The target is a bacterial maltose phosphorylase, and the sequence shown may be just one of its domains.

Target sequence: MIISGSWLAIVHGFAQMKTWEAQLSFAPFLPQVWTGYAFHINYRGRLLKISVGQEVKIELLRGQSLSLKIYDETVELSDSYITKTR

Starting binder sequence: MPPLDIEIGEVEVELPDGTKVRRTFTSEEVEEALKKVKGPEDAAQALLNLIIAAMLKEVAKRQ

Predicted starting complex, target first:
């Protein structure tokens, strides 16, 4: 198994490349005349569901986890994330 | 094909009376909304803007 230094450098470089992946950034609002809205996004092999009501809920239904921003807050999405709609 | 390859499924809006209004979006509408966008940082908000504007019109048509 060796060359363990080389392996560690490769894994570290890969992790650095993942942190430079461009992020989706959401700042959803809810028009006052609606109770809520929802839709799916297909994005680079991922199926995301976004629901906006009293809360914003983002679900990763299929595909690899990703970092994204909600109201300028960075979130690592692996299953779901809920925050208050602003 | 663009490198972002981002698509929207059917959008559903719920109104206060419990009515649900649904609309789909074509690839052309999505591409038009994204033509000035340079990366995913701005793409999601551009799609949200498209969705809000289109669904406001769709809801208005049903009244």

All structures and outcomes here are computed predictions rather than measurements, and real binding may differ.

## Variant 1: E10K/A44V/M55Q

The starting minibinder is the first template. Its strand residue E10 only grazes target A38, F39 and H40, while on its second helix A44 packs against target L24 and F26, and M55 against target W34.

With E10K/A44V/M55Q, predicted binding is far weaker, and the template stays. The binder cannot be placed reliably, so there are no new contacts to interpret. Valine may crowd a tight site, or glutamine may suit the tryptophan poorly.

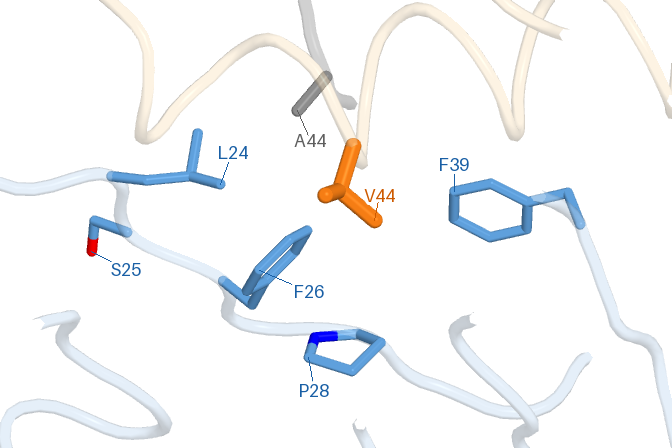
A44V near target L24, F26 and P28, with the old side chain gray, the new one orange and target residues blue. These views use one predicted model apiece and draw its polar contacts as dashes; the text goes by what most predictions agree on, which may be fewer bonds.

## Variant 2: I6E/E14Q

Binder loop residue I6 rests on target Y43. Strand residue E14 lies against target T35 and forms backbone hydrogen bonds with T35 and G36.

The pair weakens predicted binding greatly and is dropped. Q14 keeps the backbone bonds, but E6 finds no stable partner, the binder shifts, and its E7 loses a backbone bond to target N42. Placing a charge where a hydrophobic side chain met an aromatic ring may unseat the loop.

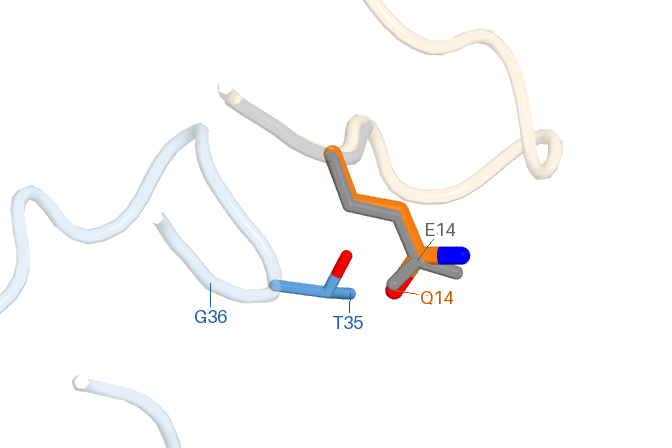
E14Q beside target T35 and G36, with the old binder superimposed on the new pose.

## Variant 3: G9D/V11A

In the binder's loop, G9 makes a backbone hydrogen bond with target H40. Nearby on the strand, V11 contacts target F39.

Predicted binding is stronger, and this variant becomes the template. Yet D9 only brushes target H40, A11 hardly reaches target A38 and F39, and binder P40 loses its packing with target Q23 and L24. The contacts do not explain the gain, and neither substitution can be credited alone.

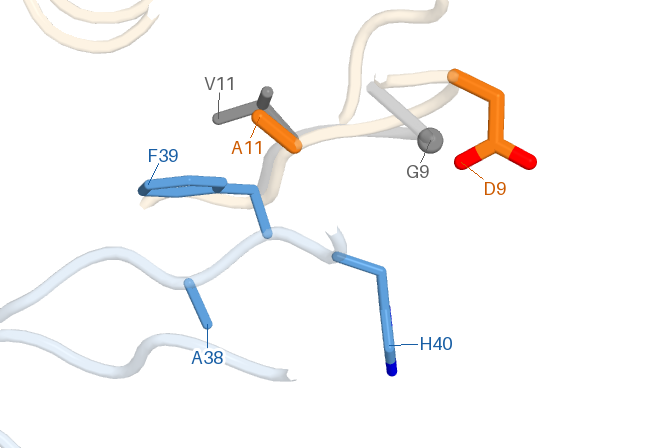
G9D and V11A alongside target A38, F39 and H40.

## Variant 4: D5Y/I51M

The template's loop residue D5 both lies against target R44 and bonds to its backbone. On the helix, I51 touches target F39.

These substitutions give weaker predicted binding and are not kept. M51 reaches target Y37 as well as F39, but neighbouring binder I52 loses Y37, and Y5 gives up both interactions with target R44. Releasing that end of the loop may cost more than methionine adds.

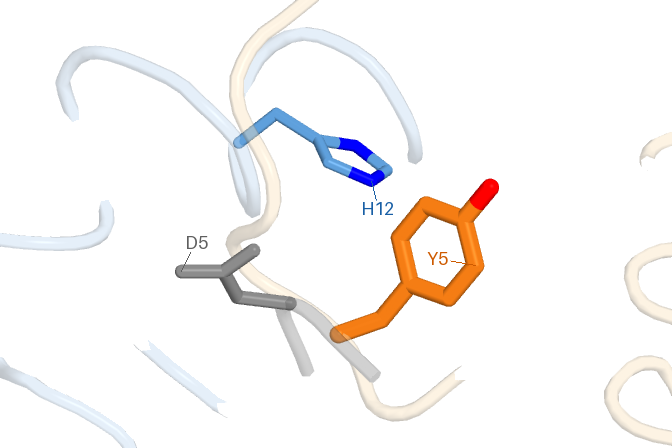
D5Y and target H12, with the old binder overlaid on the new pose.

## Variant 5: D5W/P40W/I51L

Binder D5 holds target R44, P40 sits against target A22 and Y43 from the second helix, and I51 meets target F39.

The variant is predicted to bind more weakly, leaving the template in place. W5 retains the backbone bond but packs against target Y43 instead of R44, W40 keeps only target A22, and L51 adds target Y37. Binder E41 also loses its backbone bond to target Q23, suggesting that the helix is less well seated.

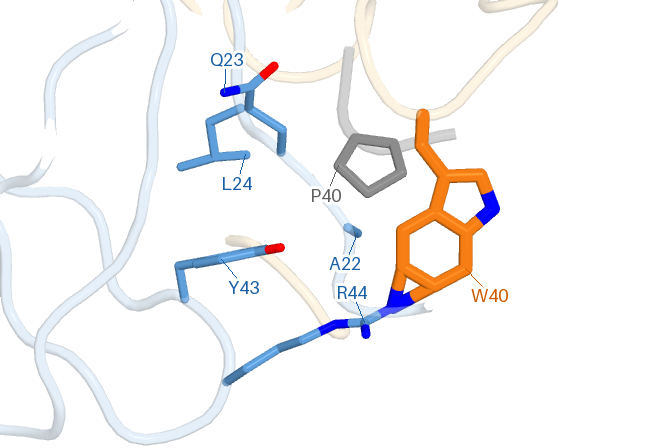
P40W among target A22, Q23, L24, Y43 and R44.

## Variant 6: E7T/E14D/L56R

Binder E7 pairs its backbone with target N42, and E14 does so with target T35 and G36 while leaning on T35. Late in the helix, L56 contacts target W34.

Together the substitutions strengthen predicted binding, and all are carried into the new template. The backbone pairings survive, T7 adds packing with target N42, and D14 settles against target G36. R56 spans target P31 and W34, and binder I52 also reaches P31, though binder L15 loses a hydrogen bond to target T35.

Threonine favors an extended backbone, and arginine's long chain and flat tip can lie along a tryptophan ring. Either could help, but their effects are not separated here.

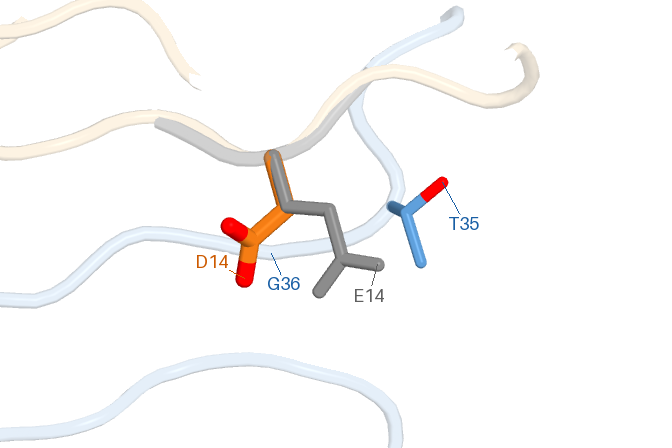
E14D next to target T35 and G36.

## Variant 7: D5P/D14R

In this template, D5 still engages target R44, while D14 bonds to the backbone of target T35 and G36.

Predicted binding weakens, so the pair is set aside. R14 preserves the strand pairing, whereas P5 leaves target R44 for W20. Proline has no backbone NH and restricts the chain's shape, which may disfavor pairing here. The charge reversal at binder position 14 could also contribute.

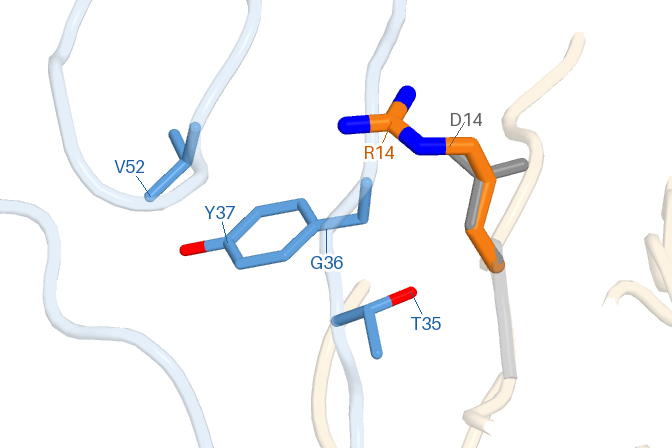
D14R with target T35, G36, Y37 and V52.

## Variant 8: D5P/I6L

These substitutions alter adjacent binder loop residues: D5, the partner of target R44, and I6, which nestles against target I41 and Y43.

The result is weaker predicted binding, and the template stands. L6 keeps both partners, but P5 merely skims target N42, Y43 and R44, and binder I8 moves from target I41 to F39. Every replacement of D5 so far loses the packing with target R44, a plausible common cause, although none is tested alone.

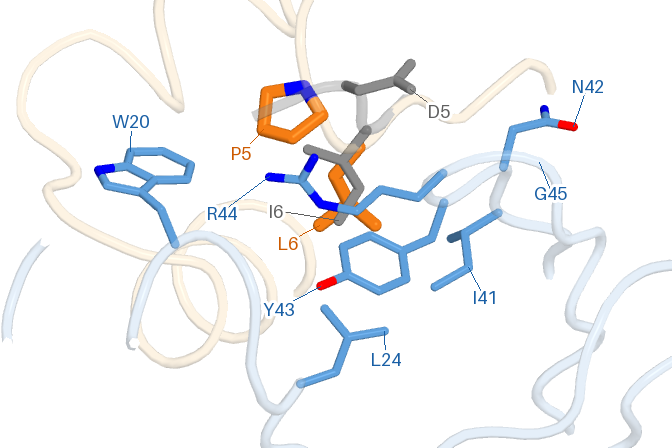
D5P and I6L near target I41, N42, Y43 and R44.

## Variant 9: D9W/L48S

Binder D9 makes only glancing contact with target H40. L48, midway along the helix, fits against target P28, Y37 and F39.

Binding is predicted to be weaker, and neither change is retained. W9 gains contact with target H40, N42 and L47, but S48 loses the leucine's partners and scarcely reaches target F26. Small, polar serine probably leaves this hydrophobic patch poorly covered, a loss that extra loop contacts do not seem to repay.

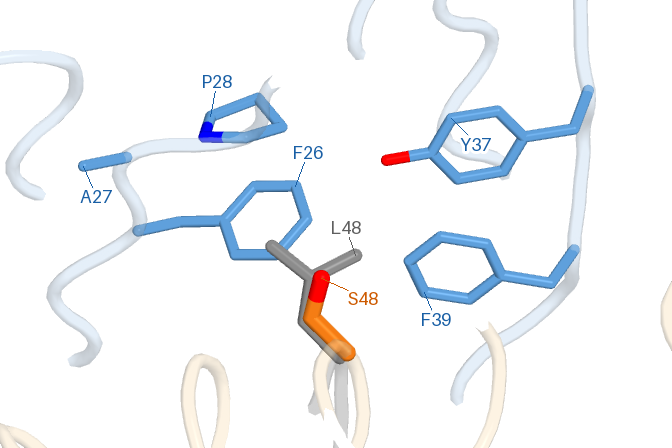
L48S facing target F26, P28, Y37 and F39.

## Variant 10: D14V/P40F

On the binder's strand, D14 pairs with target T35 and G36. On its helix, P40 touches target A22 and Y43.

This combination lowers predicted affinity and is discarded. V14 maintains the backbone bonds, and F40 has the same partners as proline. The binder loop gains hydrogen bonds to target H40 and N42, but loses packing with target I41 and R44. The larger ring may disturb the loop, which shares target Y43 with it.

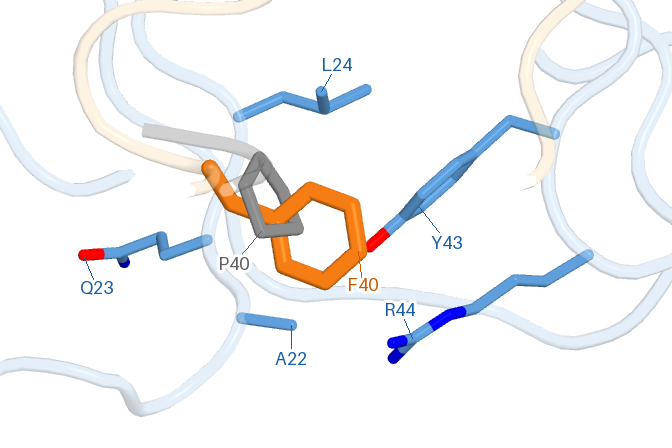
P40F beside target A22, L24 and Y43.

## Variant 11: I6L/E10I/L48K

Binder I6 contacts target I41 and Y43, E10 lightly brushes target A38 through H40, and L48 covers target P28, Y37 and F39.

Predicted binding falls sharply, and the template is unchanged. I10 gains packing and a backbone bond with target H40, but L6 keeps only target Y43, and K48 abandons the leucine's patch for target F29. Burying a charge is costly, so lysine is a likely contributor, perhaps compounded by the loop's loss of target I41.

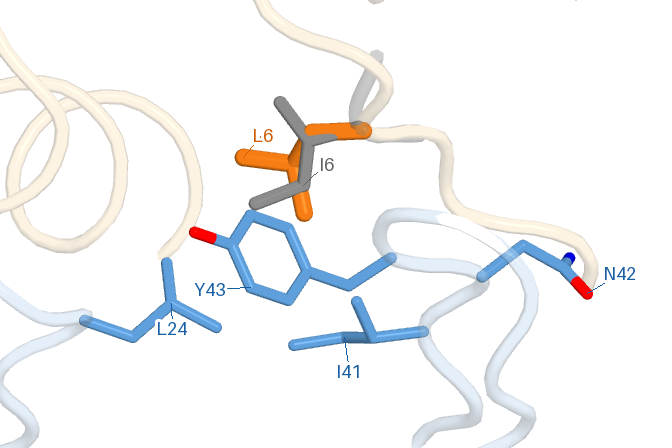
I6L with target L24, I41, N42 and Y43.

## Variant 12: T7S/E10K/E12K

The template's T7 packs and pairs with target N42. E10 sits loosely by target A38 through H40, and E12 bonds to the backbone of target A38.

Predicted binding is about the same, so the template is retained. S7 loses the packing but keeps its backbone bond, K12 also stays paired, and K10 remains peripheral. The charge reversals are probably tolerated because this stretch of the binder engages the target mainly through its backbone.

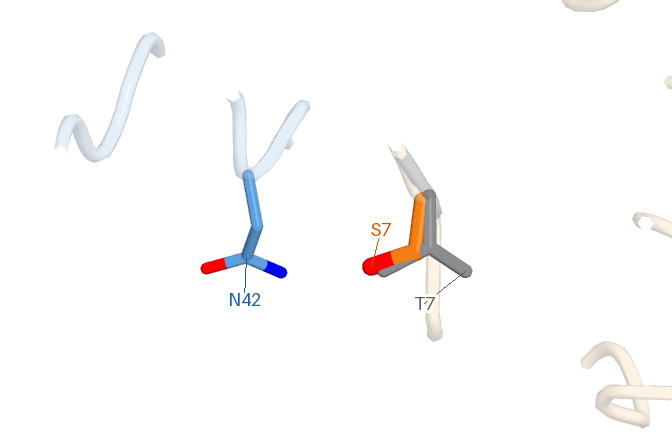
T7S next to target N42.

## Variant 13: D14E/A44F

Binder D14, paired with target T35 and G36, reverts to glutamate. The small helix residue A44, which touches target F26, becomes phenylalanine.

Modelled binding is weaker, and the variant is dropped. E14 stays paired, while F44 reaches the target's L24, F26, I41, L48 and L68. Binder I8 loses target I41, so the ring may displace existing packing as it makes its own. The reversion could share the blame.

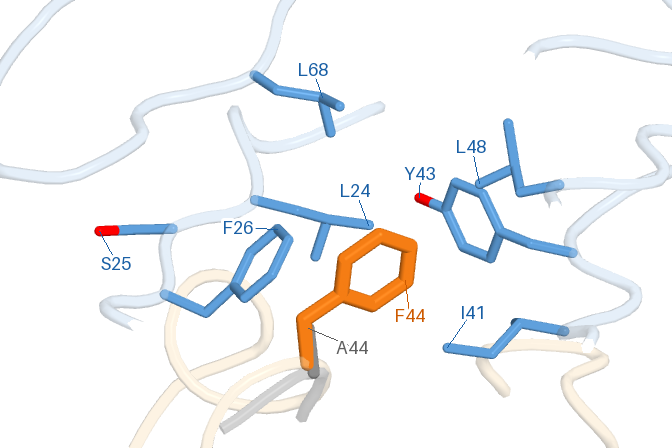
A44F amid the target's L24, F26, I41, L48 and L68.

## Variant 14: I6A/E41S/Q45M

Binder I6 lies on target I41 and Y43, and E41 makes a backbone bond with target Q23. Q45 rests against target F26 and hydrogen-bonds to the backbone of target A27.

The substitutions weaken predicted binding and are not adopted. A6 and S41 retain only faint contact, and M45 packs against target F26 and A27 without the hydrogen bond. Alanine is probably too short to replace isoleucine, and methionine lacks glutamine's bonding amide, so several losses may add up.

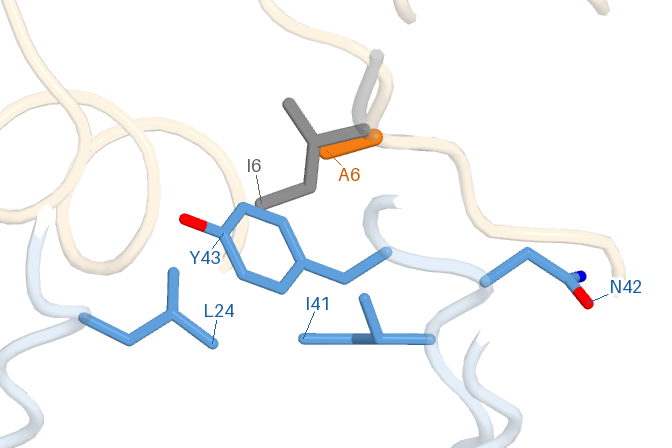
I6A near target L24, I41, N42 and Y43.

## Variant 15: T7V/L15M/E41D

In the template, T7 pairs and packs with target N42, strand residue L15 grazes target W34 and T35, and E41 bonds to the backbone of target Q23.

Much weaker binding is predicted, and the template holds. V7 and D41 preserve their backbone bonds, and M15 gains target W34. However, V7 no longer packs against target N42, binder I6 and I8 both lose target I41, and binder L48 loses target Y37. These scattered losses may explain the drop, though their source is unclear.

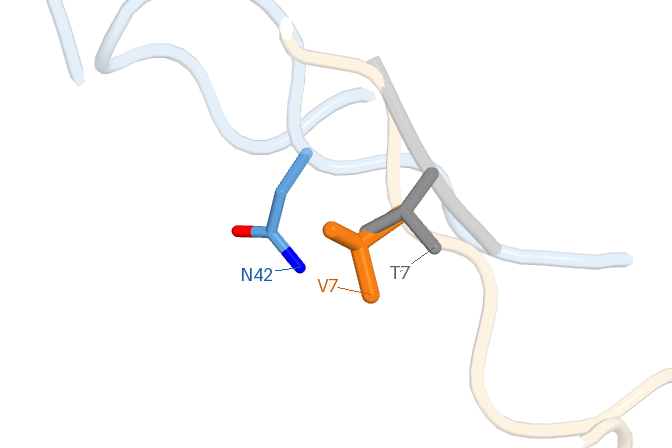
T7V beside target N42.

## Variant 16: E12L/A44G/L48Y

Binder E12 pairs with target A38, A44 meets target F26, and L48 sits on target P28, Y37 and F39.

Predicted binding comes out weaker, so nothing carries forward. L12 stays paired, while G44 makes little contact. Y48 packs against target P28, F29 and Y37 and hydrogen-bonds to Y37 and the F29 backbone, but loses F39. The new bonds may not offset the lost hydrophobic fit, and glycine can also destabilize a helix.

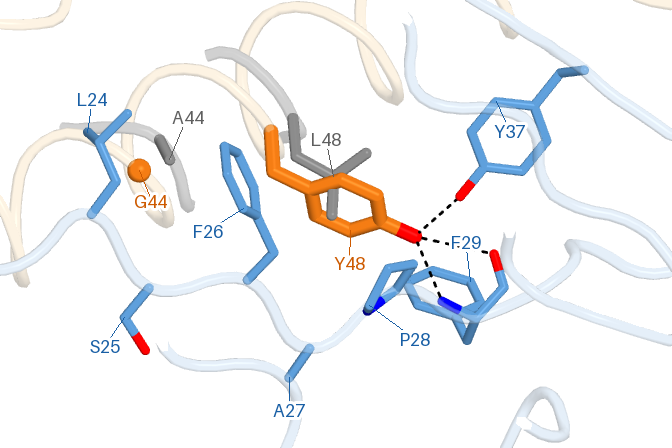
L48Y and A44G with target F26, P28, F29 and Y37.

## Variant 17: L15Q/P40S

Binder L15 has only marginal contact with target W34 and T35, whereas P40 rests on target A22 and Y43.

This pair yields weaker predicted binding and is not kept. Q15 just brushes target T35, and S40 keeps target A22 but loses Y43. Since variants with larger residues at binder position 40 also fare worse, proline's compact, rigid ring may be what suits this spot.

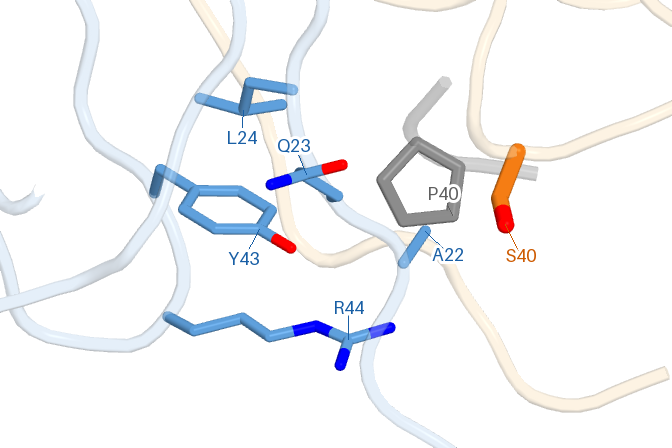
P40S near target A22, Q23, L24 and Y43.

## What the predictions favor

The best design is variant 6, which carries E7T/G9D/V11A/E14D/L56R and has stronger predicted binding than the start.

Final binder sequence: MPPLDITIDEAEVDLPDGTKVRRTFTSEEVEEALKKVKGPEDAAQALLNLIIAAMRKEVAKRQ

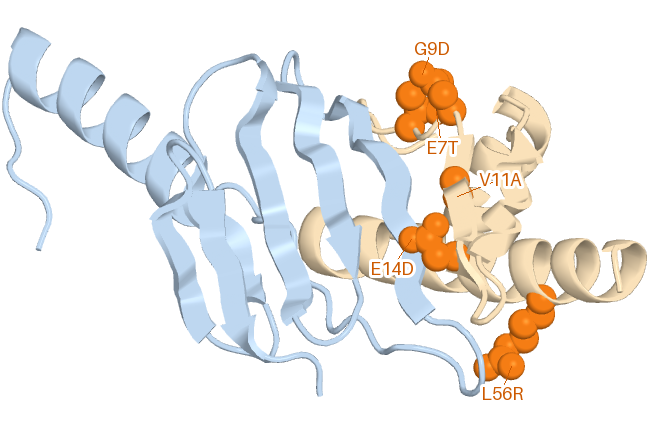
The final complex, with the target pale blue, the binder pale orange and side chains that differ from the start as orange spheres.

Because substitutions always come in groups, preferences at single positions are inferences. The predictions favor an extended binder segment whose positions 5, 7, 12 and 14 pair with the target backbone at R44, N42, A38 and T35/G36, respectively. Aspartate at 5 and 14 and threonine at 7 suit this arrangement, with isoleucines at 6 and 8 covering target I41. Binder positions 10 and 12 appear to tolerate either charge.

On the binder's helix, the predictions favor proline at 40, a backbone bond from 41 to target Q23, small alanine at 44 and hydrogen-bonding glutamine at 45. Hydrophobic L48, I51 and I52 cover the target's proline-rich and aromatic surface, while binder V13, M55, R56 and V59 gather around target W34.

The predictions disfavor replacing binder D5 or P40, shortening or charging I6, changing the size of A44, or putting a polar, charged or larger residue in place of L48. Extra contacts from bulky side chains repeatedly accompany weaker predicted binding when existing packing is lost.